The target is a WYL domain-containing protein from Streptomyces, possibly just one domain of it: PDPCNGIPFATDTEEIIAGYATQIPHADVRQLAHAVDGGTAVTIEYVATTGSRTIRTISGLDLDPPYLYAWCHLRDAERVFTLSRIHAVMPPA

The starting binder is an antibody Fv, made of heavy-chain and light-chain variable domains: VH: EVQLVQSGAEVKKPGASVKVSCKASGYTSTKLLIHWVRQAPGQGLEWIGGINPNNGKAFYRRKFQGRVTMTADTSTSTVYMELSSLRSEDTAVYYCARSVIGLDYFDYWGQGTLVTVSS VL: DVQVTQSPSSLSASVGDRVTITCRSSESLINDLGDNSLSWYLHKPGKAPQLLIYEASVRASGVPDRFSGSGSGTDFTLTISSLQPEDFATYYCQQYYKKPLTFGQGTKVEIK

Co-folded model of the target and the binder:
Amino acid sequence: PDPCNGIPFATDTEEIIAGYATQIPHADVRQLAHAVDGGTAVTIEYVATTGSRTIRTISGLDLDPPYLYAWCHLRDAERVFTLSRIHAVMPPA
Amino acid sequence: EVQLVQSGAEVKKPGASVKVSCKASGYTSTKLLIHWVRQAPGQGLEWIGGINPNNGKAFYRRKFQGRVTMTADTSTSTVYMELSSLRSEDTAVYYCARSVIGLDYFDYWGQGTLVTVSS
Amino acid sequence: DVQVTQSPSSLSASVGDRVTITCRSSESLINDLGDNSLSWYLHKPGKAPQLLIYEASVRASGVPDRFSGSGSGTDFTLTISSLQPEDFATYYCQQYYKKPLTFGQGTKVEIK
Repeated sequence: PDPCNGIPFATDTEEIIAGYATQIPHADVRQLAHAVDGGTAVTIEYVATTGSRTIRTISGLDLDPPYLYAWCHLRDAERVFTLSRIHAVMPPA
Repeated sequence: EVQLVQSGAEVKKPGASVKVSCKASGYTSTKLLIHWVRQAPGQGLEWIGGINPNNGKAFYRRKFQGRVTMTADTSTSTVYMELSSLRSEDTAVYYCARSVIGLDYFDYWGQGTLVTVSS
Repeated sequence: DVQVTQSPSSLSASVGDRVTITCRSSESLINDLGDNSLSWYLHKPGKAPQLLIYEASVRASGVPDRFSGSGSGTDFTLTISSLQPEDFATYYCQQYYKKPLTFGQGTKVEIK
């Protein structure tokens, strides 16, 4: 399905994320884009190629498609996330 | 289009040094590393080390520590690998290769530079 | 150091054959994100190596769909579903779970 339901993207960051993270709804794209642009934290559900599923609060977001670099609070370390493997975006815990 | 273009073949005597260049183009990301991998005749691929070309931080396989130096020139988008105290077993094709920081697989490779060490 | 070992060291096959190459790691390559830190390359003499597969199973851009990767943890497989004349080469697996980065010894695929 069209993640934007025909509505134009509000920011360039939204458009970029939507192009790579096609599996999440427009609201999640906007939330992630706001976190990137605003320098704020966000919580994501991440599903690895093995099917392993984790929930992670991340901050210091740096978008470099197809990747997202962030400080991962679960591991207390910087991590590289693949945008197409983000399955949900939520406010930070 | 991403390209890594290396300097030409070198012939050196034992004990000398060689400096191979790798000029990168076709991308603007600052989240990338340049690695060096070699293949001696009849042998497999051997990782030597790498460098973050934006901050100049290099990291070397222990076997090469003390003999290898990697540097970067951001103004020319060029990375260099210098290997000193050359021995005949250093005869190999030397490749530069690109990875994303934190995901050390090599998506683009240079064409290779043959370094021959003979008396 | 993490060791990766390929099998077989060489093989001969005809155009159209299914070819299977295995790579075994001395320790699990699953990282803390749950992805396998294993890649496969094709290498022909006189040419640069070419990335085929990363994260054990993800085909790199531009790689034909006859190439596929499978496996997890310590045991991995590269499959060429229908061998083409351009596929004769040496194939390498590589682990990037931890430094030093290491390659398998290579598998030479020759056309009969």

The site lies mostly on the target's strands. The heavy chain faces acidic Asp62 and Asp64 and aromatic Tyr67 and Tyr69. The light chain faces Arg56, Arg75, Arg79 and Arg85, along with Phe81 and a loop carrying Thr49 and Thr50. Numbering is sequential along each chain and follows no antibody scheme.

All structures and binding outcomes here are computed predictions, and none has been measured. Each variant is made from, and compared with, the best design so far, called the parent.

We begin with light-chain L33E in CDR-L1, where the leucine rests against the target's Arg56 and Phe81. What L33E does, basically, is cut predicted binding sharply. The variant has no reliable bound pose, so its contacts cannot be read. A glutamate might seem to suit the arginine, but the likely cost is trading nonpolar packing for a charge beside an aromatic ring.

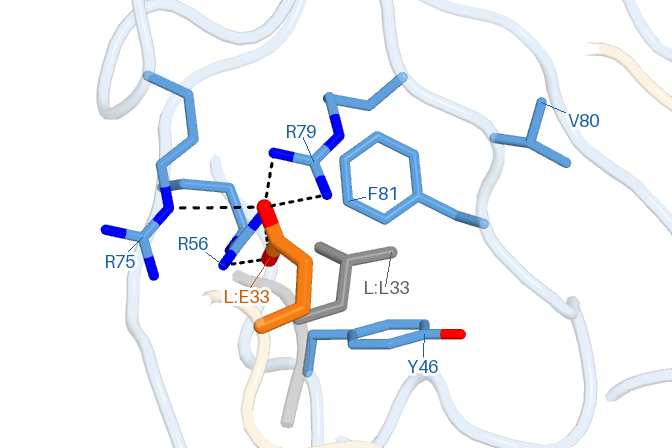
Light-chain L33E, with the old side chain in gray, the new one in orange, and target residues including Tyr46, Arg56 and Phe81 in blue. In every panel, a dashed line is a polar contact in that particular model; some don't hold up in repeat predictions, and the text doesn't count them.

Light-chain D35Q alters a CDR-L1 aspartate that touches target Ala48, hydrogen-bonds to the backbone and side chain of Thr49, and forms a salt bridge with Arg85. For the D35Q variant, the computed affinity declines steeply. No dependable placement emerges. Glutamine is longer and neutral, so it probably cannot reproduce the aspartate's close polar network.

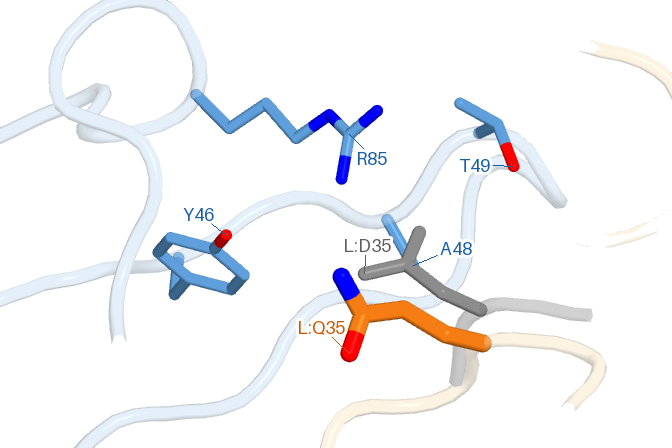
Light-chain D35Q beside target Tyr46, Ala48, Thr49 and Arg85.

Light-chain V58G removes a CDR-L2 side chain that only grazes target Thr49 and Arg85. Due to V58G, the modelled interaction is undermined. The pose becomes uncertain, and such faint contacts do not explain the loss. Glycine may loosen the loop itself.

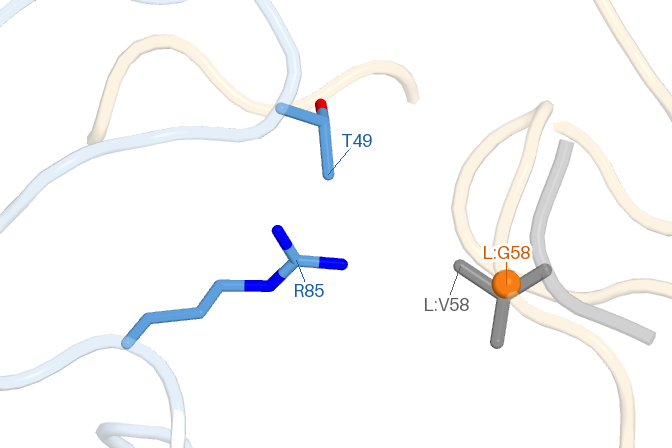
Light-chain V58G with target Thr49 and Arg85.

Heavy-chain N54Q lengthens a CDR-H2 residue that has no lasting contact with the target. Predicted binding after N54Q is essentially unchanged. The glutamine finds no partner either, which presumably makes the swap harmless. The starting design remains the parent.

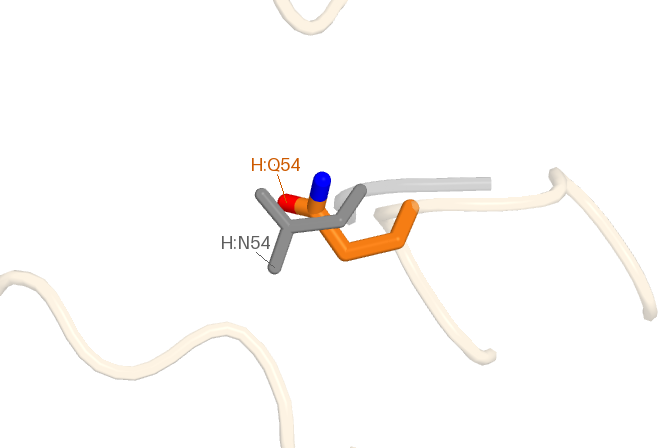
Heavy-chain N54Q, with no target residue near enough to be drawn.

Heavy-chain K31Y is in CDR-H1. The lysine lies against target Asp62, Asp64 and Tyr69, with a salt bridge to Asp62 and a hydrogen bond from its backbone to Tyr69. Binding under K31Y is predicted to improve, and this variant becomes the parent.

The tyrosine packs against the same residues and hydrogen-bonds to Asp62. Nearby, the backbone of heavy-chain Ile101 gains a hydrogen bond to target Tyr69, while heavy-chain Val100 loses touch with that ring. A broad side chain with a polar tip, together with this adjustment in CDR-H3, seems to outweigh the lost salt bridge.

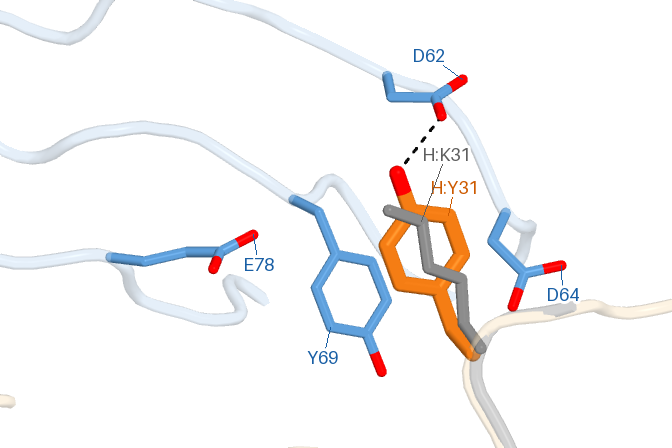
Heavy-chain K31Y among target Asp62, Asp64, Tyr69 and Glu78.

Consider light-chain E55N, at a CDR-L2 glutamate that forms a salt bridge with target Arg85. Relative to the parent, the expected affinity is lowered. The asparagine merely brushes target Thr49, and light-chain Asp35 also loses its bridge to Arg85. A plausible reading is that this small polar residue gives up the charge pairing and supplies almost nothing in return.

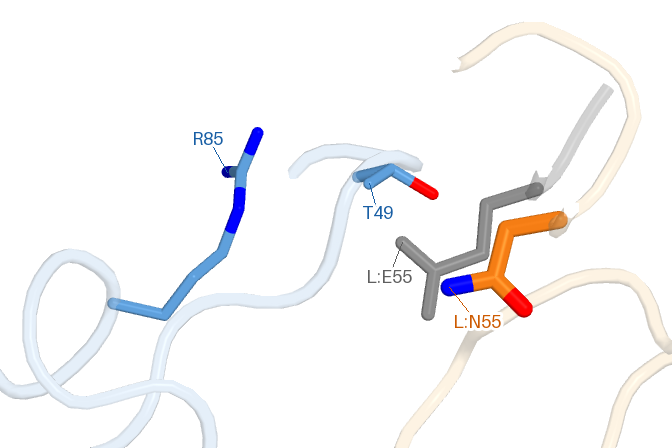
Light-chain E55N near target Thr49 and Arg85.

Heavy-chain I101K changes the CDR-H3 isoleucine that now leans on target Tyr69 and bonds to it through the backbone. What I101K does is boost predicted binding, so it is carried forward with K31Y. The lysine keeps those contacts and adds a salt bridge to target Glu78. Its hydrocarbon stem apparently stands in for isoleucine while its charged end reaches a new partner.

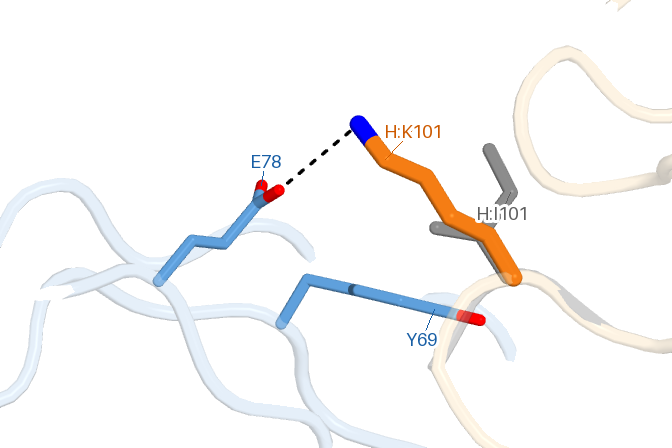
Heavy-chain I101K with target Tyr69 and Glu78.

Light-chain G34S adds a side chain in CDR-L1, where the glycine backbone hydrogen-bonds to target Thr50. With G34S, the computed interaction is undisturbed, and the parent keeps its glycine. Serine retains the backbone bond and adds a hydrogen bond to target Ser52. That bond may only repay the cost of taking the hydroxyls away from water.

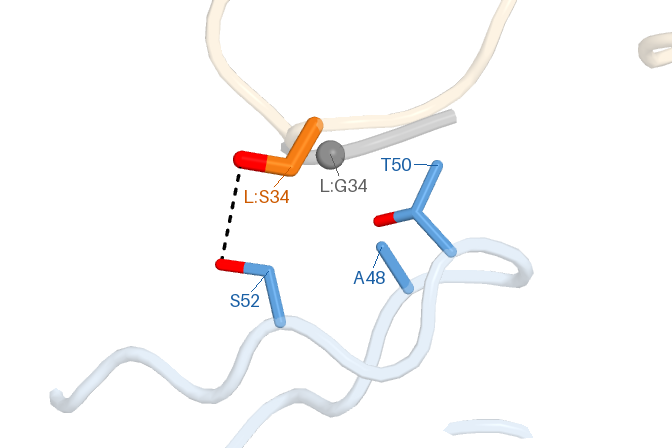
Light-chain G34S beside target Ala48, Thr50 and Ser52.

Heavy-chain K101R replaces the lysine that contacts target Tyr69 and pairs with Glu78. For the K101R variant, the predicted affinity holds steady, and lysine stays. Arginine preserves the backbone hydrogen bond and the salt bridge, though not the packing against Tyr69. This suggests that a positive charge within reach of Glu78 matters more than which residue carries it.

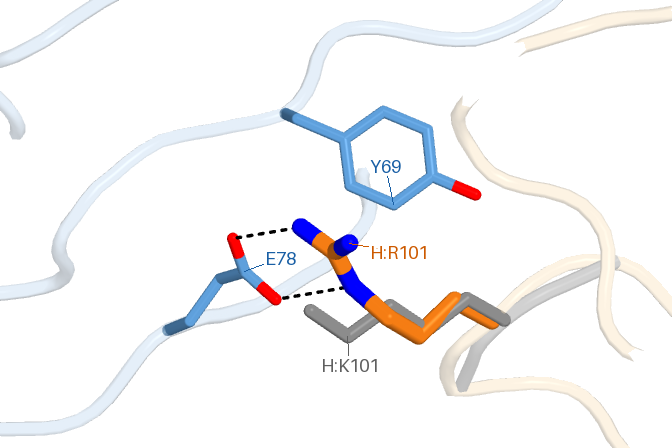
Heavy-chain K101R with target Tyr69 and Glu78.

Light-chain D35L returns to the aspartate that engages target Ala48, Thr49 and Arg85. Modelled binding after D35L is greatly reduced, and the binder cannot be placed with confidence. Leucine branches much as aspartate does, but its side chain offers neither charge nor hydrogen bonds. Together with the glutamine result, this points to a need for a short acidic residue.

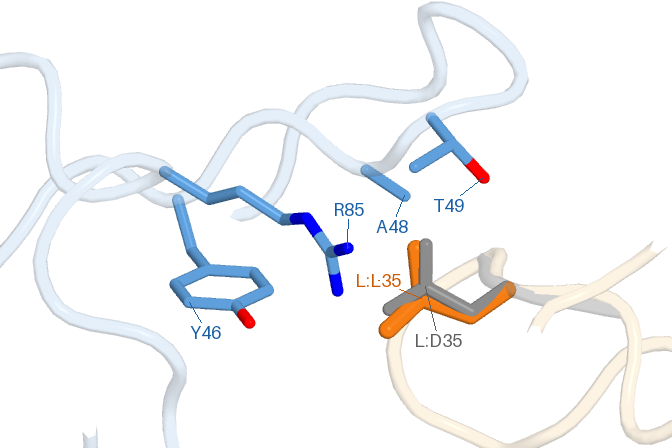
Light-chain D35L laid onto the parent's pose, with target Tyr46, Ala48, Thr49 and Arg85.

Light-chain D32T affects another CDR-L1 aspartate, which sits against target Arg75 and Arg79, forms salt bridges with them, and bonds to Arg56 through its backbone. Binding under D32T is predicted to be impaired. Threonine keeps only the backbone bond. The loop evidently still reaches the target, so the loss probably comes from leaving Arg75 and Arg79 without their acidic partner.

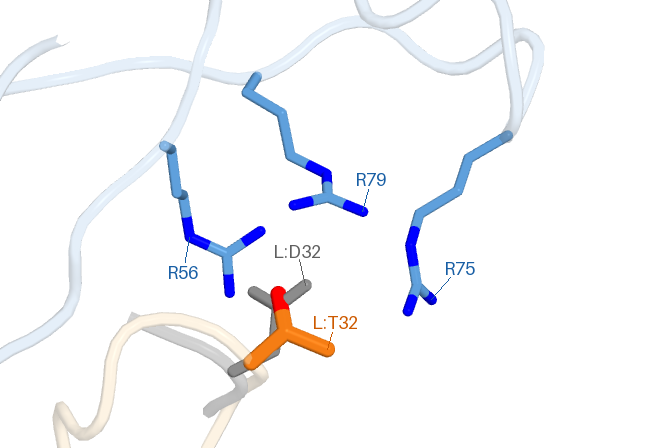
Light-chain D32T among target Arg56, Arg75 and Arg79.

Consider heavy-chain Y31P, which replaces the tyrosine that hydrogen-bonds to target Asp62 and packs against Asp62, Asp64 and Tyr69. Relative to the parent, the computed affinity is lowered a great deal. There is no trustworthy pose to inspect. Proline lacks the reach and polar tip of tyrosine or lysine, and it may also distort the CDR-H1 backbone.

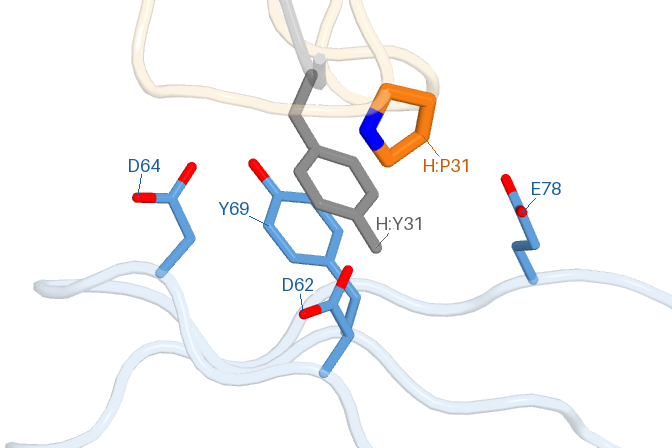
Heavy-chain Y31P with target Asp62, Asp64, Tyr69 and Glu78.

Heavy-chain S29F, also in CDR-H1, replaces a serine that hydrogen-bonds to target Asp64. What S29F does is reduce predicted binding severely, leaving the binding geometry unresolved. Phenylalanine cannot make the serine's hydrogen bond, and its ring may be too bulky for this spot. This variant alone cannot separate those explanations.

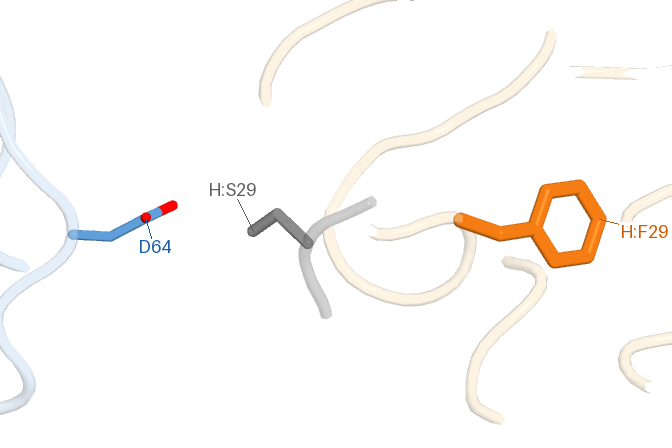
Heavy-chain S29F laid onto the parent's pose, with target Asp64.

Heavy-chain Y31G strips away the side chain that covers target Asp62, Asp64 and Tyr69. Due to Y31G, the modelled interaction is badly undermined. Glycine makes only a backbone hydrogen bond to Tyr69, and heavy-chain Lys101 loses its own backbone bond to that residue. The side chain at position 31 thus appears both to supply packing and to help seat CDR-H3.

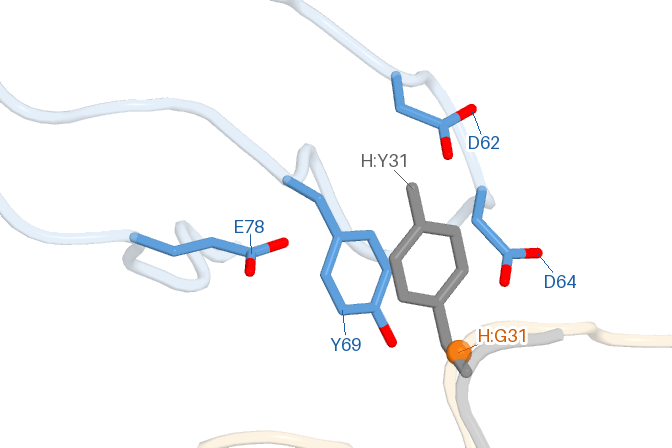
Heavy-chain Y31G with target Asp62, Asp64, Tyr69 and Glu78.

Heavy-chain V100R changes a CDR-H3 valine that, in the parent, touches just target Tyr67. For the V100R variant, the predicted affinity improves, and the mutation joins K31Y and I101K in the parent. Arginine lies against Tyr67 and Tyr69 and forms a salt bridge with target Asp64. It likely suits this patch because its long stem and flat, charged head can serve aromatic and acidic neighbours at once.

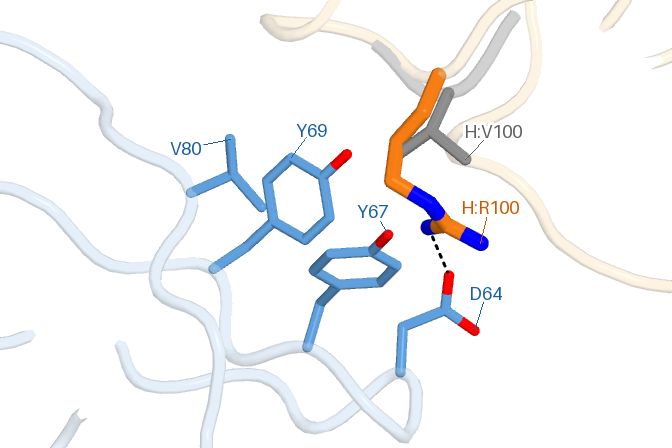
Heavy-chain V100R among target Asp64, Tyr67, Tyr69 and Val80.

Light-chain E55L revisits the glutamate paired with target Arg85. Computed binding after E55L is about the same, and the parent keeps glutamate. As with asparagine, the bridges from light-chain positions 55 and 35 to Arg85 disappear, but leucine settles against target Thr49. That packing may make up the difference, although the asparagine and leucine variants come from different parents, so the comparison is imperfect.

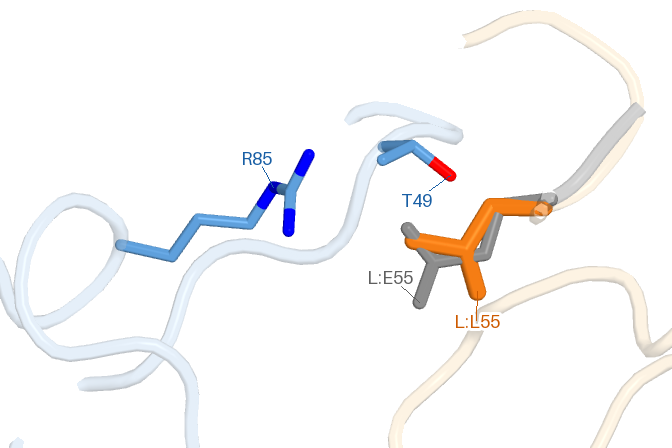
Light-chain E55L near target Thr49 and Arg85.

Heavy-chain Y31I puts a branched, nonpolar residue in place of the tyrosine that meets target Asp62, Asp64 and Tyr69. Binding under Y31I is predicted to be heavily impaired, and no convincing pose is found. Hydrophobic bulk alone seems insufficient. Tyrosine and lysine both have length and a hydrogen-bond donor at the tip, which proline, glycine and isoleucine all lack.

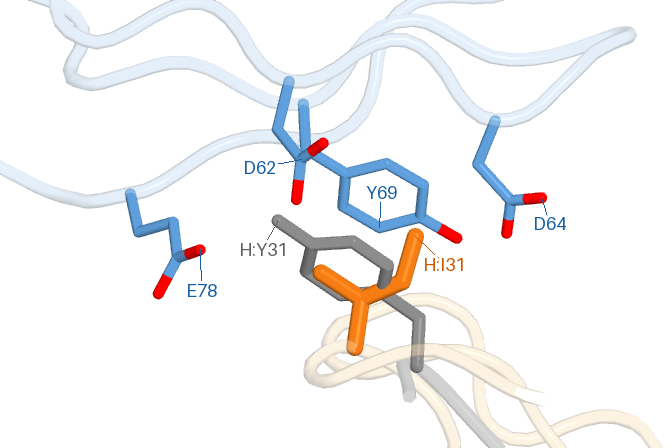
Heavy-chain Y31I with target Asp62, Asp64, Tyr69 and Glu78.

The best design overall carries heavy-chain K31Y/V100R/I101K and the original light chain. It is predicted to bind far better than the starting design, with moderate confidence in the modelled interface.

Its sequence is: VH: EVQLVQSGAEVKKPGASVKVSCKASGYTSTYLLIHWVRQAPGQGLEWIGGINPNNGKAFYRRKFQGRVTMTADTSTSTVYMELSSLRSEDTAVYYCARSRKGLDYFDYWGQGTLVTVSS VL: DVQVTQSPSSLSASVGDRVTITCRSSESLINDLGDNSLSWYLHKPGKAPQLLIYEASVRASGVPDRFSGSGSGTDFTLTISSLQPEDFATYYCQQYYKKPLTFGQGTKVEIK

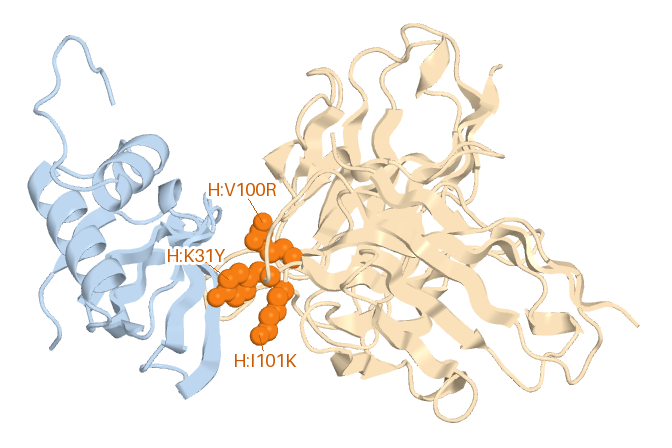
The whole final complex, with the target in pale blue, the binder in pale orange, and the side chains of heavy-chain K31Y/V100R/I101K as orange spheres.

The predictions favor a binder that matches each side of this site in charge while keeping close packing. Against the target's acidic and aromatic side, they favor long heavy-chain residues with polar or positive ends: tyrosine at 31 for Asp62 and Tyr69, arginine at 100 for Asp64 and the tyrosine rings, and lysine or arginine at 101 for Glu78. Heavy-chain Ser29 is best left small and able to hydrogen-bond. Heavy-chain Leu103 also packs against target Tyr67 and Val80, though no variant tests it.

Against the arginine-rich side, the predictions favor the existing CDR-L1 chemistry. Light-chain Asp32 pairs with target Arg75 and Arg79, light-chain Leu33 offers a nonpolar surface to target Tyr46, Arg56 and Phe81, and light-chain Asp35 links target Thr49 and Arg85. There is some latitude elsewhere, since light-chain 34 accepts serine, light-chain 55 accepts leucine, and heavy-chain 54 accepts glutamine, all without predicted gain.

The changes to avoid in the light chain, by these predictions, are neutralizing Asp32 or Asp35, putting an acid at 33, asparagine at 55, or glycine at 58. In the heavy chain, they are a bulky ring at 29 and a short or purely nonpolar residue at 31.